Engineer: The surface this nanobody covers on its target, a phage protein, is made of helices and the loops beside them.

The target sequence is: MKKPIVLTIAGSDISFTVTTDDYNAYLNEIMPDNKVAPAHNLVMRTVDTDHKEQLRGVLDNSPGASMQIAGLLTQQFAPAIEIAVKK

The starting binder is: QLQLVESGGGLVQAGGSMRLSCAASVTIHILAMGWHRQAPGKQRELVARIGQFSIRYDDSVKGRFTISRDNTKNTVYLQMNSLKVEDTAVYYCAALALILVGGRNLPAFYWGQGTQVTVSS

Modelled complex:
Amino acid sequence: MKKPIVLTIAGSDISFTVTTDDYNAYLNEIMPDNKVAPAHNLVMRTVDTDHKEQLRGVLDNSPGASMQIAGLLTQQFAPAIEIAVKK
Amino acid sequence: QLQLVESGGGLVQAGGSMRLSCAASVTIHILAMGWHRQAPGKQRELVARIGQFSIRYDDSVKGRFTISRDNTKNTVYLQMNSLKVEDTAVYYCAALALILVGGRNLPAFYWGQGTQVTVSS
């Protein structure tokens, strides 16, 4: 599966293309004591080429942004299924 | 608060089999569930993890352990076959979930209490 995702980051639209392989690599890399590097790897691996330098500038100025962006990418790629109790 | 209810474990002879199970108490955005284990004097390490699109095993358990998920997607099972003495450890159920912290979706790990698995020779 391959999803184009556009996020508004620091007032600009930045485009990402996330594949199932990208999503799975993130899940396989993330550990309780290693969350920032996998998030950085996901966002830099999936950002479209023409937005890569722009994203790098954002991350250099806001180091925590990679975690937030990765959270949005994973949520958009695999949204939670709504579950309701049937009466 | 996400709670993980574990069952299974105990003592088994080498070459034997055992099944662990783990159920999540709520249906928040769970990205993956699985098991980590901690042998005496060692760090806790990943054993198996099941997500929506993939399953991962540590190399030391490939072909011997099988992780699966029930139809409700809130319960996972670890079938452990061909057990070895080096598989002796406390096995912790783990869930990786997205939670909202200050309006941000952030990953968080939730843990069960741990289940002792002892493999005797």

How should I read the comparisons?

Analyst: Every structure and binding outcome here is a computer prediction, not a measurement. Each candidate is compared with the parent sequence, meaning the best design so far. Residues are numbered sequentially along each chain, without an antibody numbering scheme.

Engineer: Take proline 107 to tryptophan in the binder's CDR3. The proline rests against the target's Ile30 and Met67, and its backbone hydrogen-bonds to Lys35.

Analyst: That candidate is predicted to bind more weakly, so proline stays. It cannot be placed reliably on the target, leaving its contacts unknown. Tryptophan may be too bulky, or the loop may need proline's rigidity.

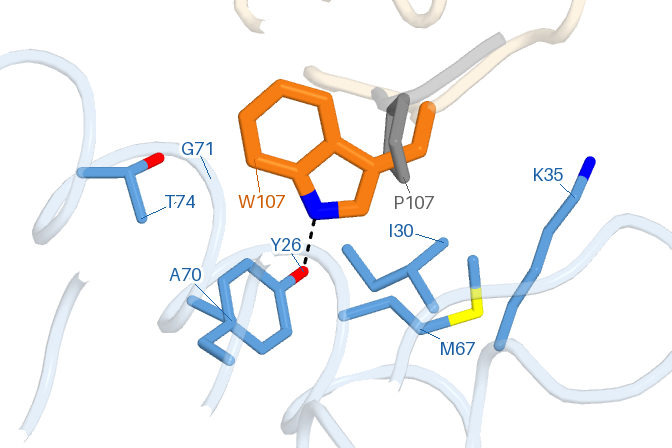
Proline 107 to tryptophan, with the old side chain gray, the new one orange, and target residues including Ile30, Lys35 and Met67 blue. In every panel, a dashed line is a polar contact in that particular model; a bond that most other predictions lack is treated as absent in the text.

Engineer: What about arginine 104 to asparagine, also in CDR3? The arginine touches the target's Gln68 and hydrogen-bonds to it.

Analyst: Predicted binding is about the same, and the swap is not kept. Asn104 makes the same contacts, suggesting that a shorter, neutral polar group serves equally well. Elsewhere, binder Arg49 loses its hydrogen bond to the backbone of target Ile30.

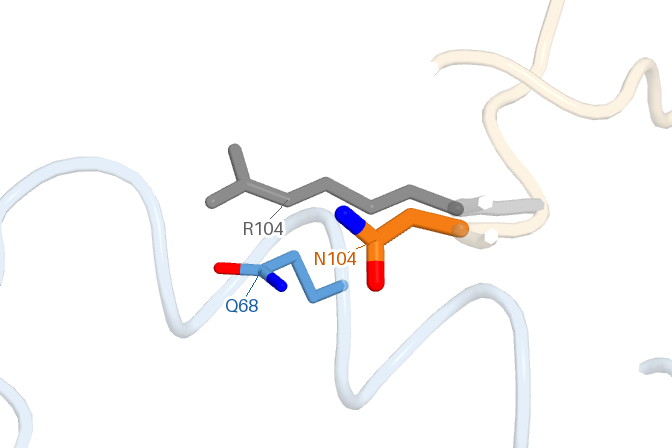
Arginine 104 to asparagine, beside target Gln68.

Engineer: In CDR2, Arg56 lies against the target's Asn28 and hydrogen-bonds to its backbone. How does arginine 56 to leucine fare?

Analyst: It is predicted to bind more tightly and becomes the parent sequence. Leu56 still lies against Asn28, without the hydrogen bond, and the binder's framework His36 now meets target Pro32. A compact nonpolar side chain may cost less to settle here than a flexible, charged one that must shed water.

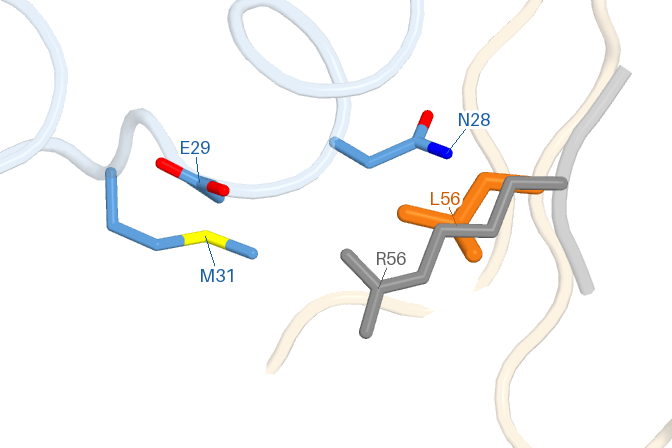
Arginine 56 to leucine, with target Asn28, Glu29 and Met31.

Engineer: With Leu56 in place, Arg104 retains its contact and hydrogen bond with target Gln68. What does arginine 104 to asparagine do now?

Analyst: The modelled interaction is essentially unchanged, so arginine remains. Asparagine again preserves both interactions, which probably explains the tie.

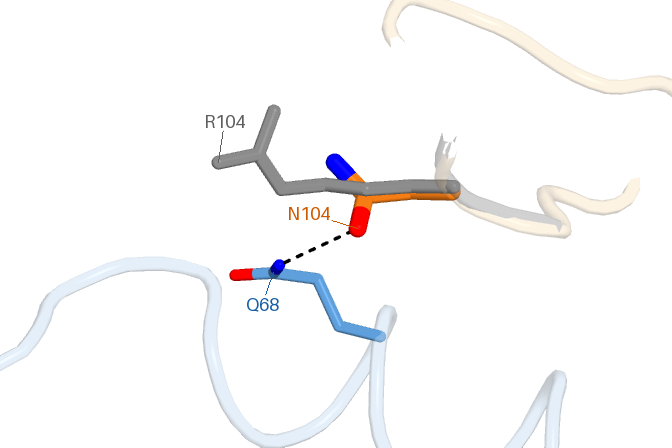
Arginine 104 to asparagine, shown with target Gln68.

Engineer: And leucine 56 to threonine, where the leucine sits against target Asn28?

Analyst: This scores below the parent sequence, which keeps leucine. Thr56 hydrogen-bonds to Asn28, but the binder's His36 and Leu46 lose touch with target Pro32 and Met31, respectively, and its Arg49 loses the bond to target Ile30. The new hydrogen bond apparently cannot repay the loss of leucine's packing and those other contacts.

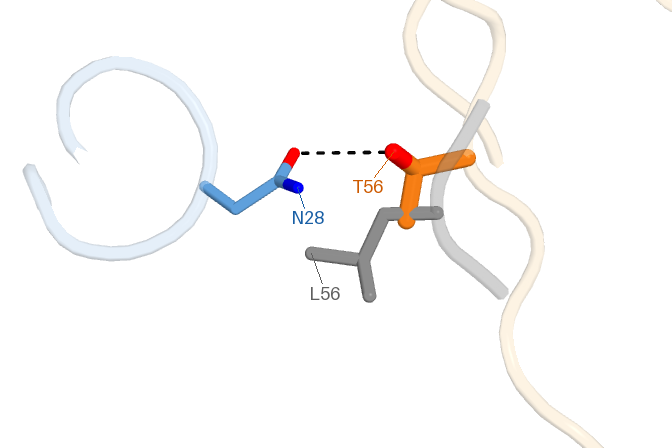
Leucine 56 to threonine, next to target Asn28.

Engineer: Binder Pro107 currently nestles against the target's Ile30 and Met67. What happens with proline 107 to tyrosine?

Analyst: The modelled interaction gets much weaker, and the swap is dropped. No dependable bound structure emerges. Both aromatic replacements fare poorly, consistent with limited room or a need for proline's backbone constraint.

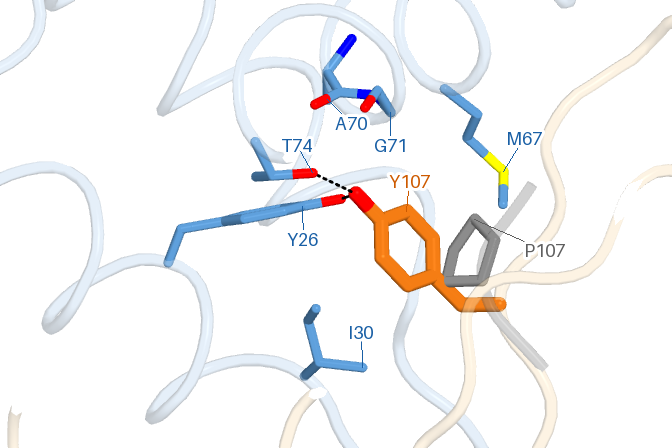
Proline 107 to tyrosine, among target residues including Ile30, Met67 and Gly71.

Engineer: How about leucine 56 to lysine, at the binder's contact with target Asn28?

Analyst: The predicted effect is negative, so Leu56 stays. Lysine still reaches Asn28, but binder His36 parts from target Pro32. With arginine, threonine and lysine all below leucine, this position seems to prefer a medium-sized hydrophobic side chain.

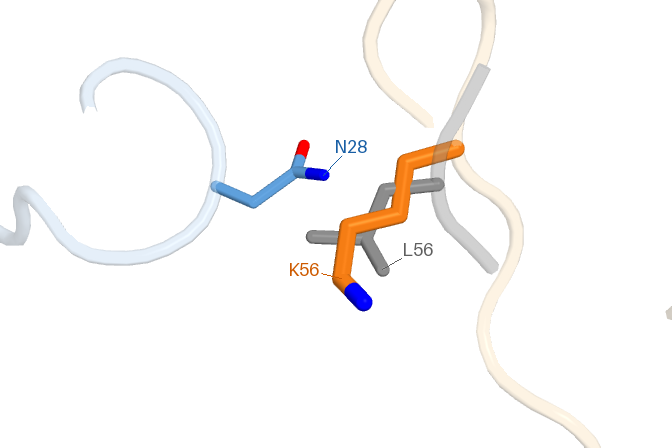
Leucine 56 to lysine, beside target Asn28.

Engineer: Phe53 in CDR2 contacts the target's Met1, Thr20, Tyr23, Phe77 and Ala78. What follows from phenylalanine 53 to methionine?

Analyst: It is predicted to diminish binding sharply and is set aside. Its placement on the target is uncertain. Methionine is hydrophobic too, but its flexible chain probably cannot replace a broad, flat ring among these partly aromatic neighbors.

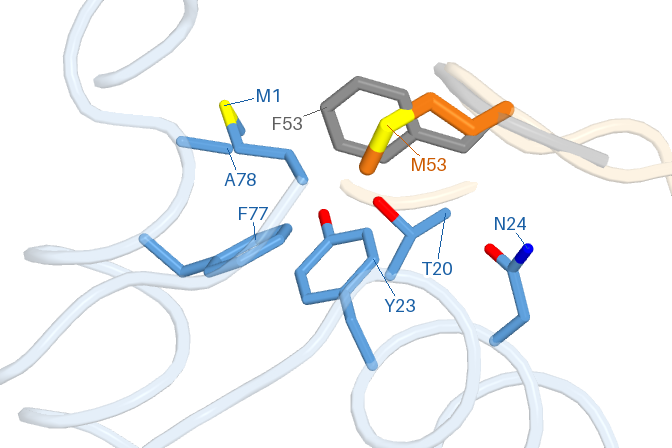
Phenylalanine 53 to methionine, with target residues including Met1, Thr20, Tyr23 and Phe77.

Engineer: Consider arginine 49 to isoleucine. This CDR2 arginine hydrogen-bonds to the target's backbone at Leu27 and Ile30.

Analyst: The candidate scores far below the parent sequence, so arginine is retained. There is no trustworthy complex to inspect, but isoleucine's side chain cannot donate hydrogen bonds to backbone carbonyls, which likely removes an anchor.

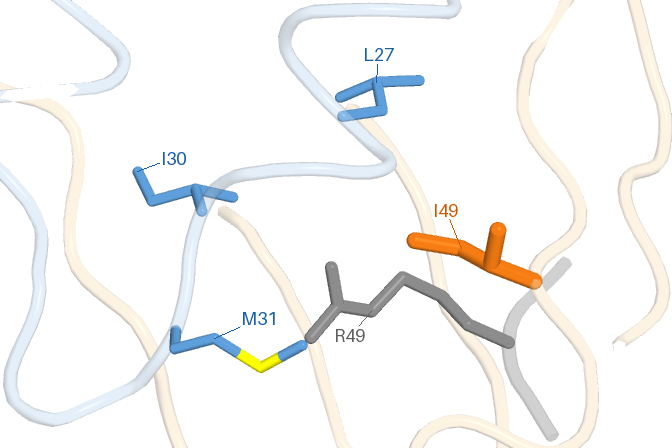
Arginine 49 to isoleucine, near target Leu27, Ile30 and Met31.

Engineer: What about valine 26 to tyrosine in CDR1? The valine has no consistent contact with the target.

Analyst: The predicted effect is neutral, and valine stays. Tyrosine finds no lasting partner either, so this position probably contributes little to the interface.

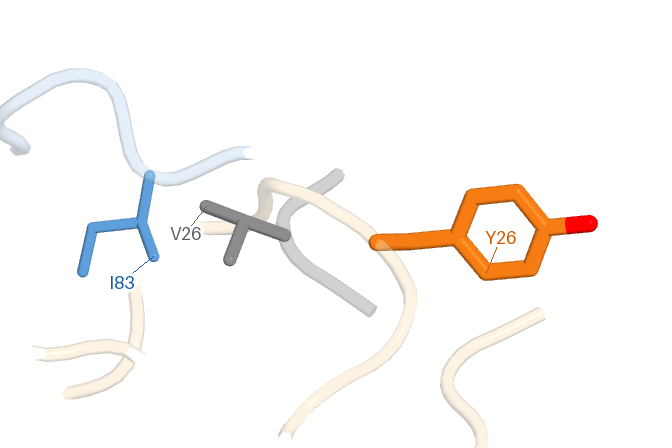
Valine 26 to tyrosine, shown with target Ile83.

Engineer: Gly51 in CDR2 also lacks a regular partner on the target. How does glycine 51 to serine compare?

Analyst: It is predicted to boost binding and joins Leu56 in the parent sequence. Ser51 only grazes target Leu27, while binder Ser54 loses its hydrogen bond to target Asn24, so the contacts do not explain the gain. Serine might steady the loop, being less flexible than glycine.

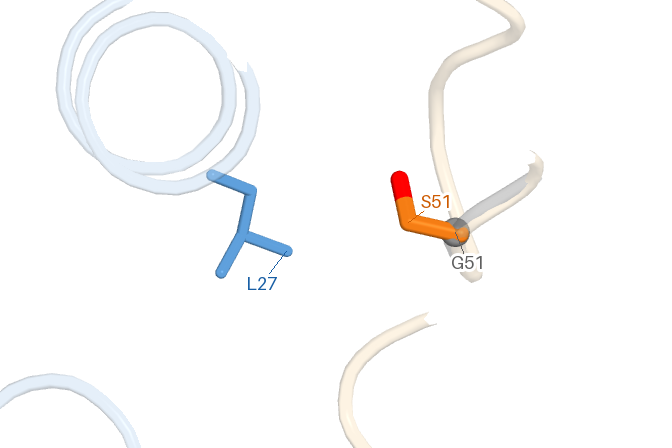
Glycine 51 to serine, near target Leu27.

Engineer: On that background, what does arginine 104 to asparagine give? The arginine still touches and hydrogen-bonds to target Gln68.

Analyst: It scores about level with the parent sequence and is not adopted. Asn104 holds Gln68 in the same ways, so the positive charge appears dispensable in each background.

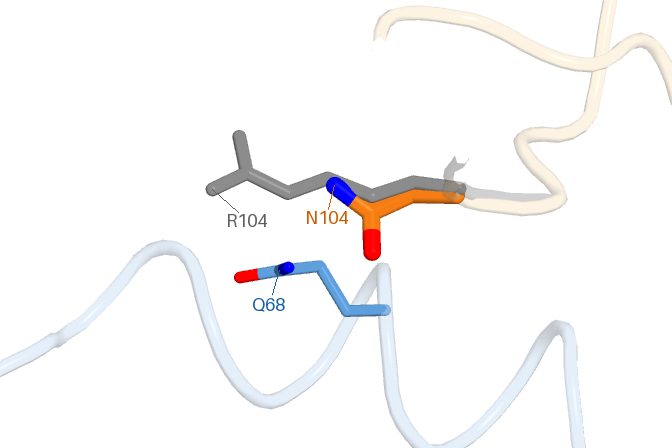
Arginine 104 to asparagine, alongside target Gln68.

Engineer: His29 in CDR1 leans on the target's Gln75, Pro79 and Ala80 and hydrogen-bonds to the backbone of Ala78. What about histidine 29 to proline?

Analyst: The modelled interaction gets weaker, so histidine remains. Pro29 makes no sustained contact. The binder's Leu98 and Asn105 also lose target Gln75 and Gly71, respectively, although its Phe53 picks up target Ala78. Proline cannot donate histidine's hydrogen bond and may also reshape the loop.

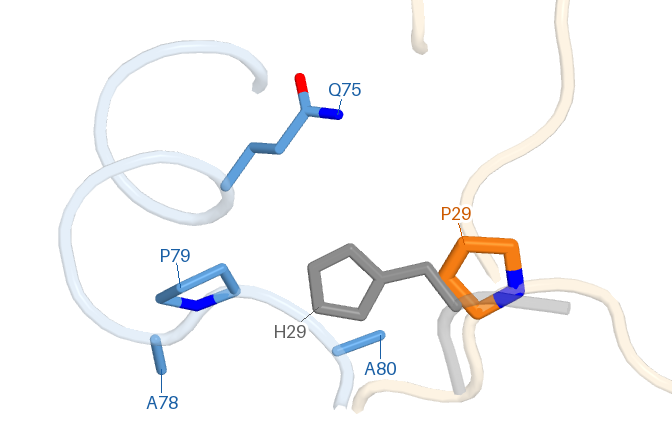
Histidine 29 to proline, with target Gln75, Ala78, Pro79 and Ala80.

Engineer: In CDR3, Phe109 presses against the target's Ile30, Met31, Pro32 and Lys35. How does phenylalanine 109 to methionine do?

Analyst: It is predicted to bind far more weakly and is not carried forward. Its bound arrangement is too uncertain to describe. The ring plausibly covers this target loop in a way that a slimmer chain cannot.

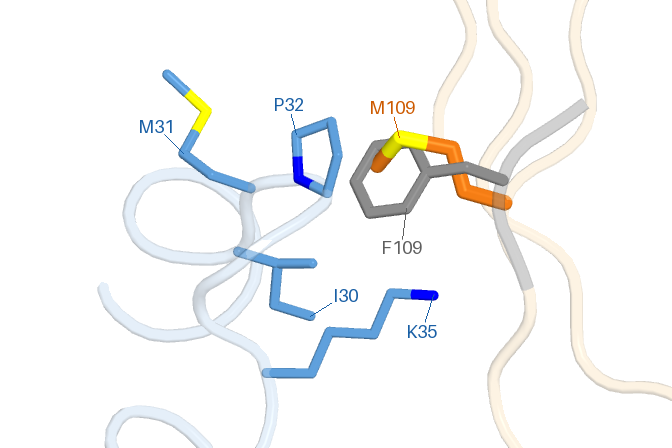
Phenylalanine 109 to methionine, with target Ile30, Met31, Pro32 and Lys35.

Engineer: And phenylalanine 53 to isoleucine? That binder residue now touches target Met1, Thr20, Tyr23 and Phe77, while its backbone hydrogen-bonds to Asn24.

Analyst: The predicted effect is strongly negative, and Phe53 stays. The candidate has no reliable position on the target. Since neither branched isoleucine nor flexible methionine substitutes, the ring's size and shape probably matter beyond hydrophobicity alone.

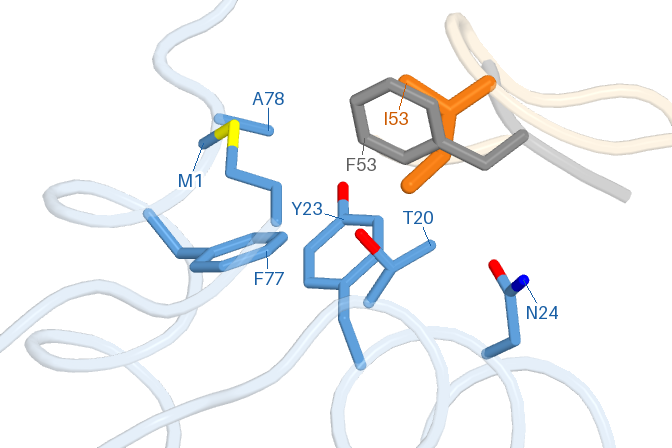
Phenylalanine 53 to isoleucine, among target residues including Tyr23, Asn24 and Phe77.

Engineer: Ala108 in CDR3 just brushes the target's Lys35. What comes of alanine 108 to aspartate?

Analyst: The modelled interaction gets stronger, and the swap is kept. Asp108 forms a salt bridge with Lys35, and this pairing of opposite charges is the likely benefit. Nearby packing shifts too: the binder's Leu98 and Pro107 meet target Gly71 as its Asn105 lets go, and Pro107 leaves target Ile30.

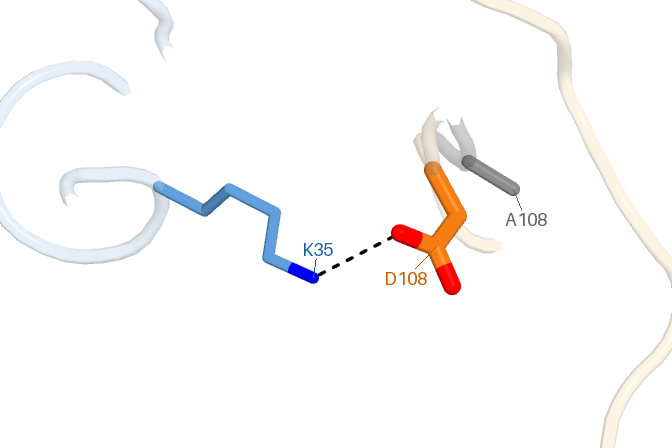
Alanine 108 to aspartate, beside target Lys35.

Engineer: Which design ranks highest overall?

Analyst: The one combining arginine 56 to leucine, glycine 51 to serine and alanine 108 to aspartate. It is predicted to bind far more tightly than the starting binder, and its interface is modelled with confidence.

Its sequence is: QLQLVESGGGLVQAGGSMRLSCAASVTIHILAMGWHRQAPGKQRELVARISQFSILYDDSVKGRFTISRDNTKNTVYLQMNSLKVEDTAVYYCAALALILVGGRNLPDFYWGQGTQVTVSS

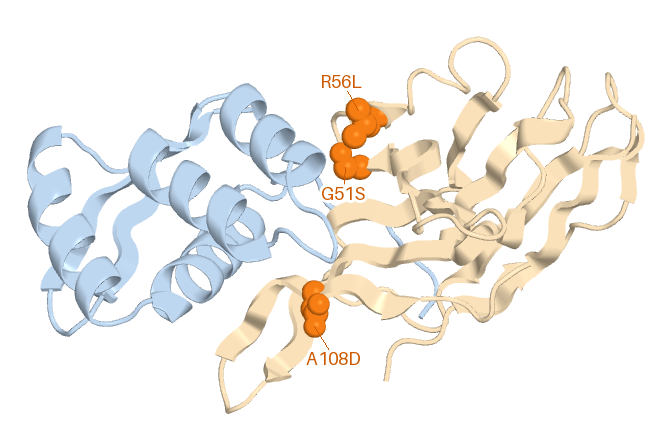
The whole final complex, with the target pale blue, the binder pale orange, and side chains that differ from the start as orange spheres.

Engineer: So what does this target want from a binder?

Analyst: The predictions favor phenylalanine at binder positions 53 and 109, the first against the target's Tyr23 and Phe77, the second over its loop from Ile30 to Pro32. They also favor the binder's Arg49 for hydrogen bonds to the target's backbone, its Pro107 against target Met67, and its His29 beside target Gln75.

Around that core, they prefer nonpolar leucine at binder position 56, serine over glycine at 51, and negatively charged aspartate at 108, facing target Lys35. Binder position 104 accepts arginine or asparagine, and 26 accepts valine or tyrosine.

The swaps to avoid, by these predictions, are those that trade either phenylalanine for a nonaromatic chain, remove the hydrogen-bond donors at 49, or put a large aromatic at 107, proline at 29, or a positively charged or small polar residue at 56.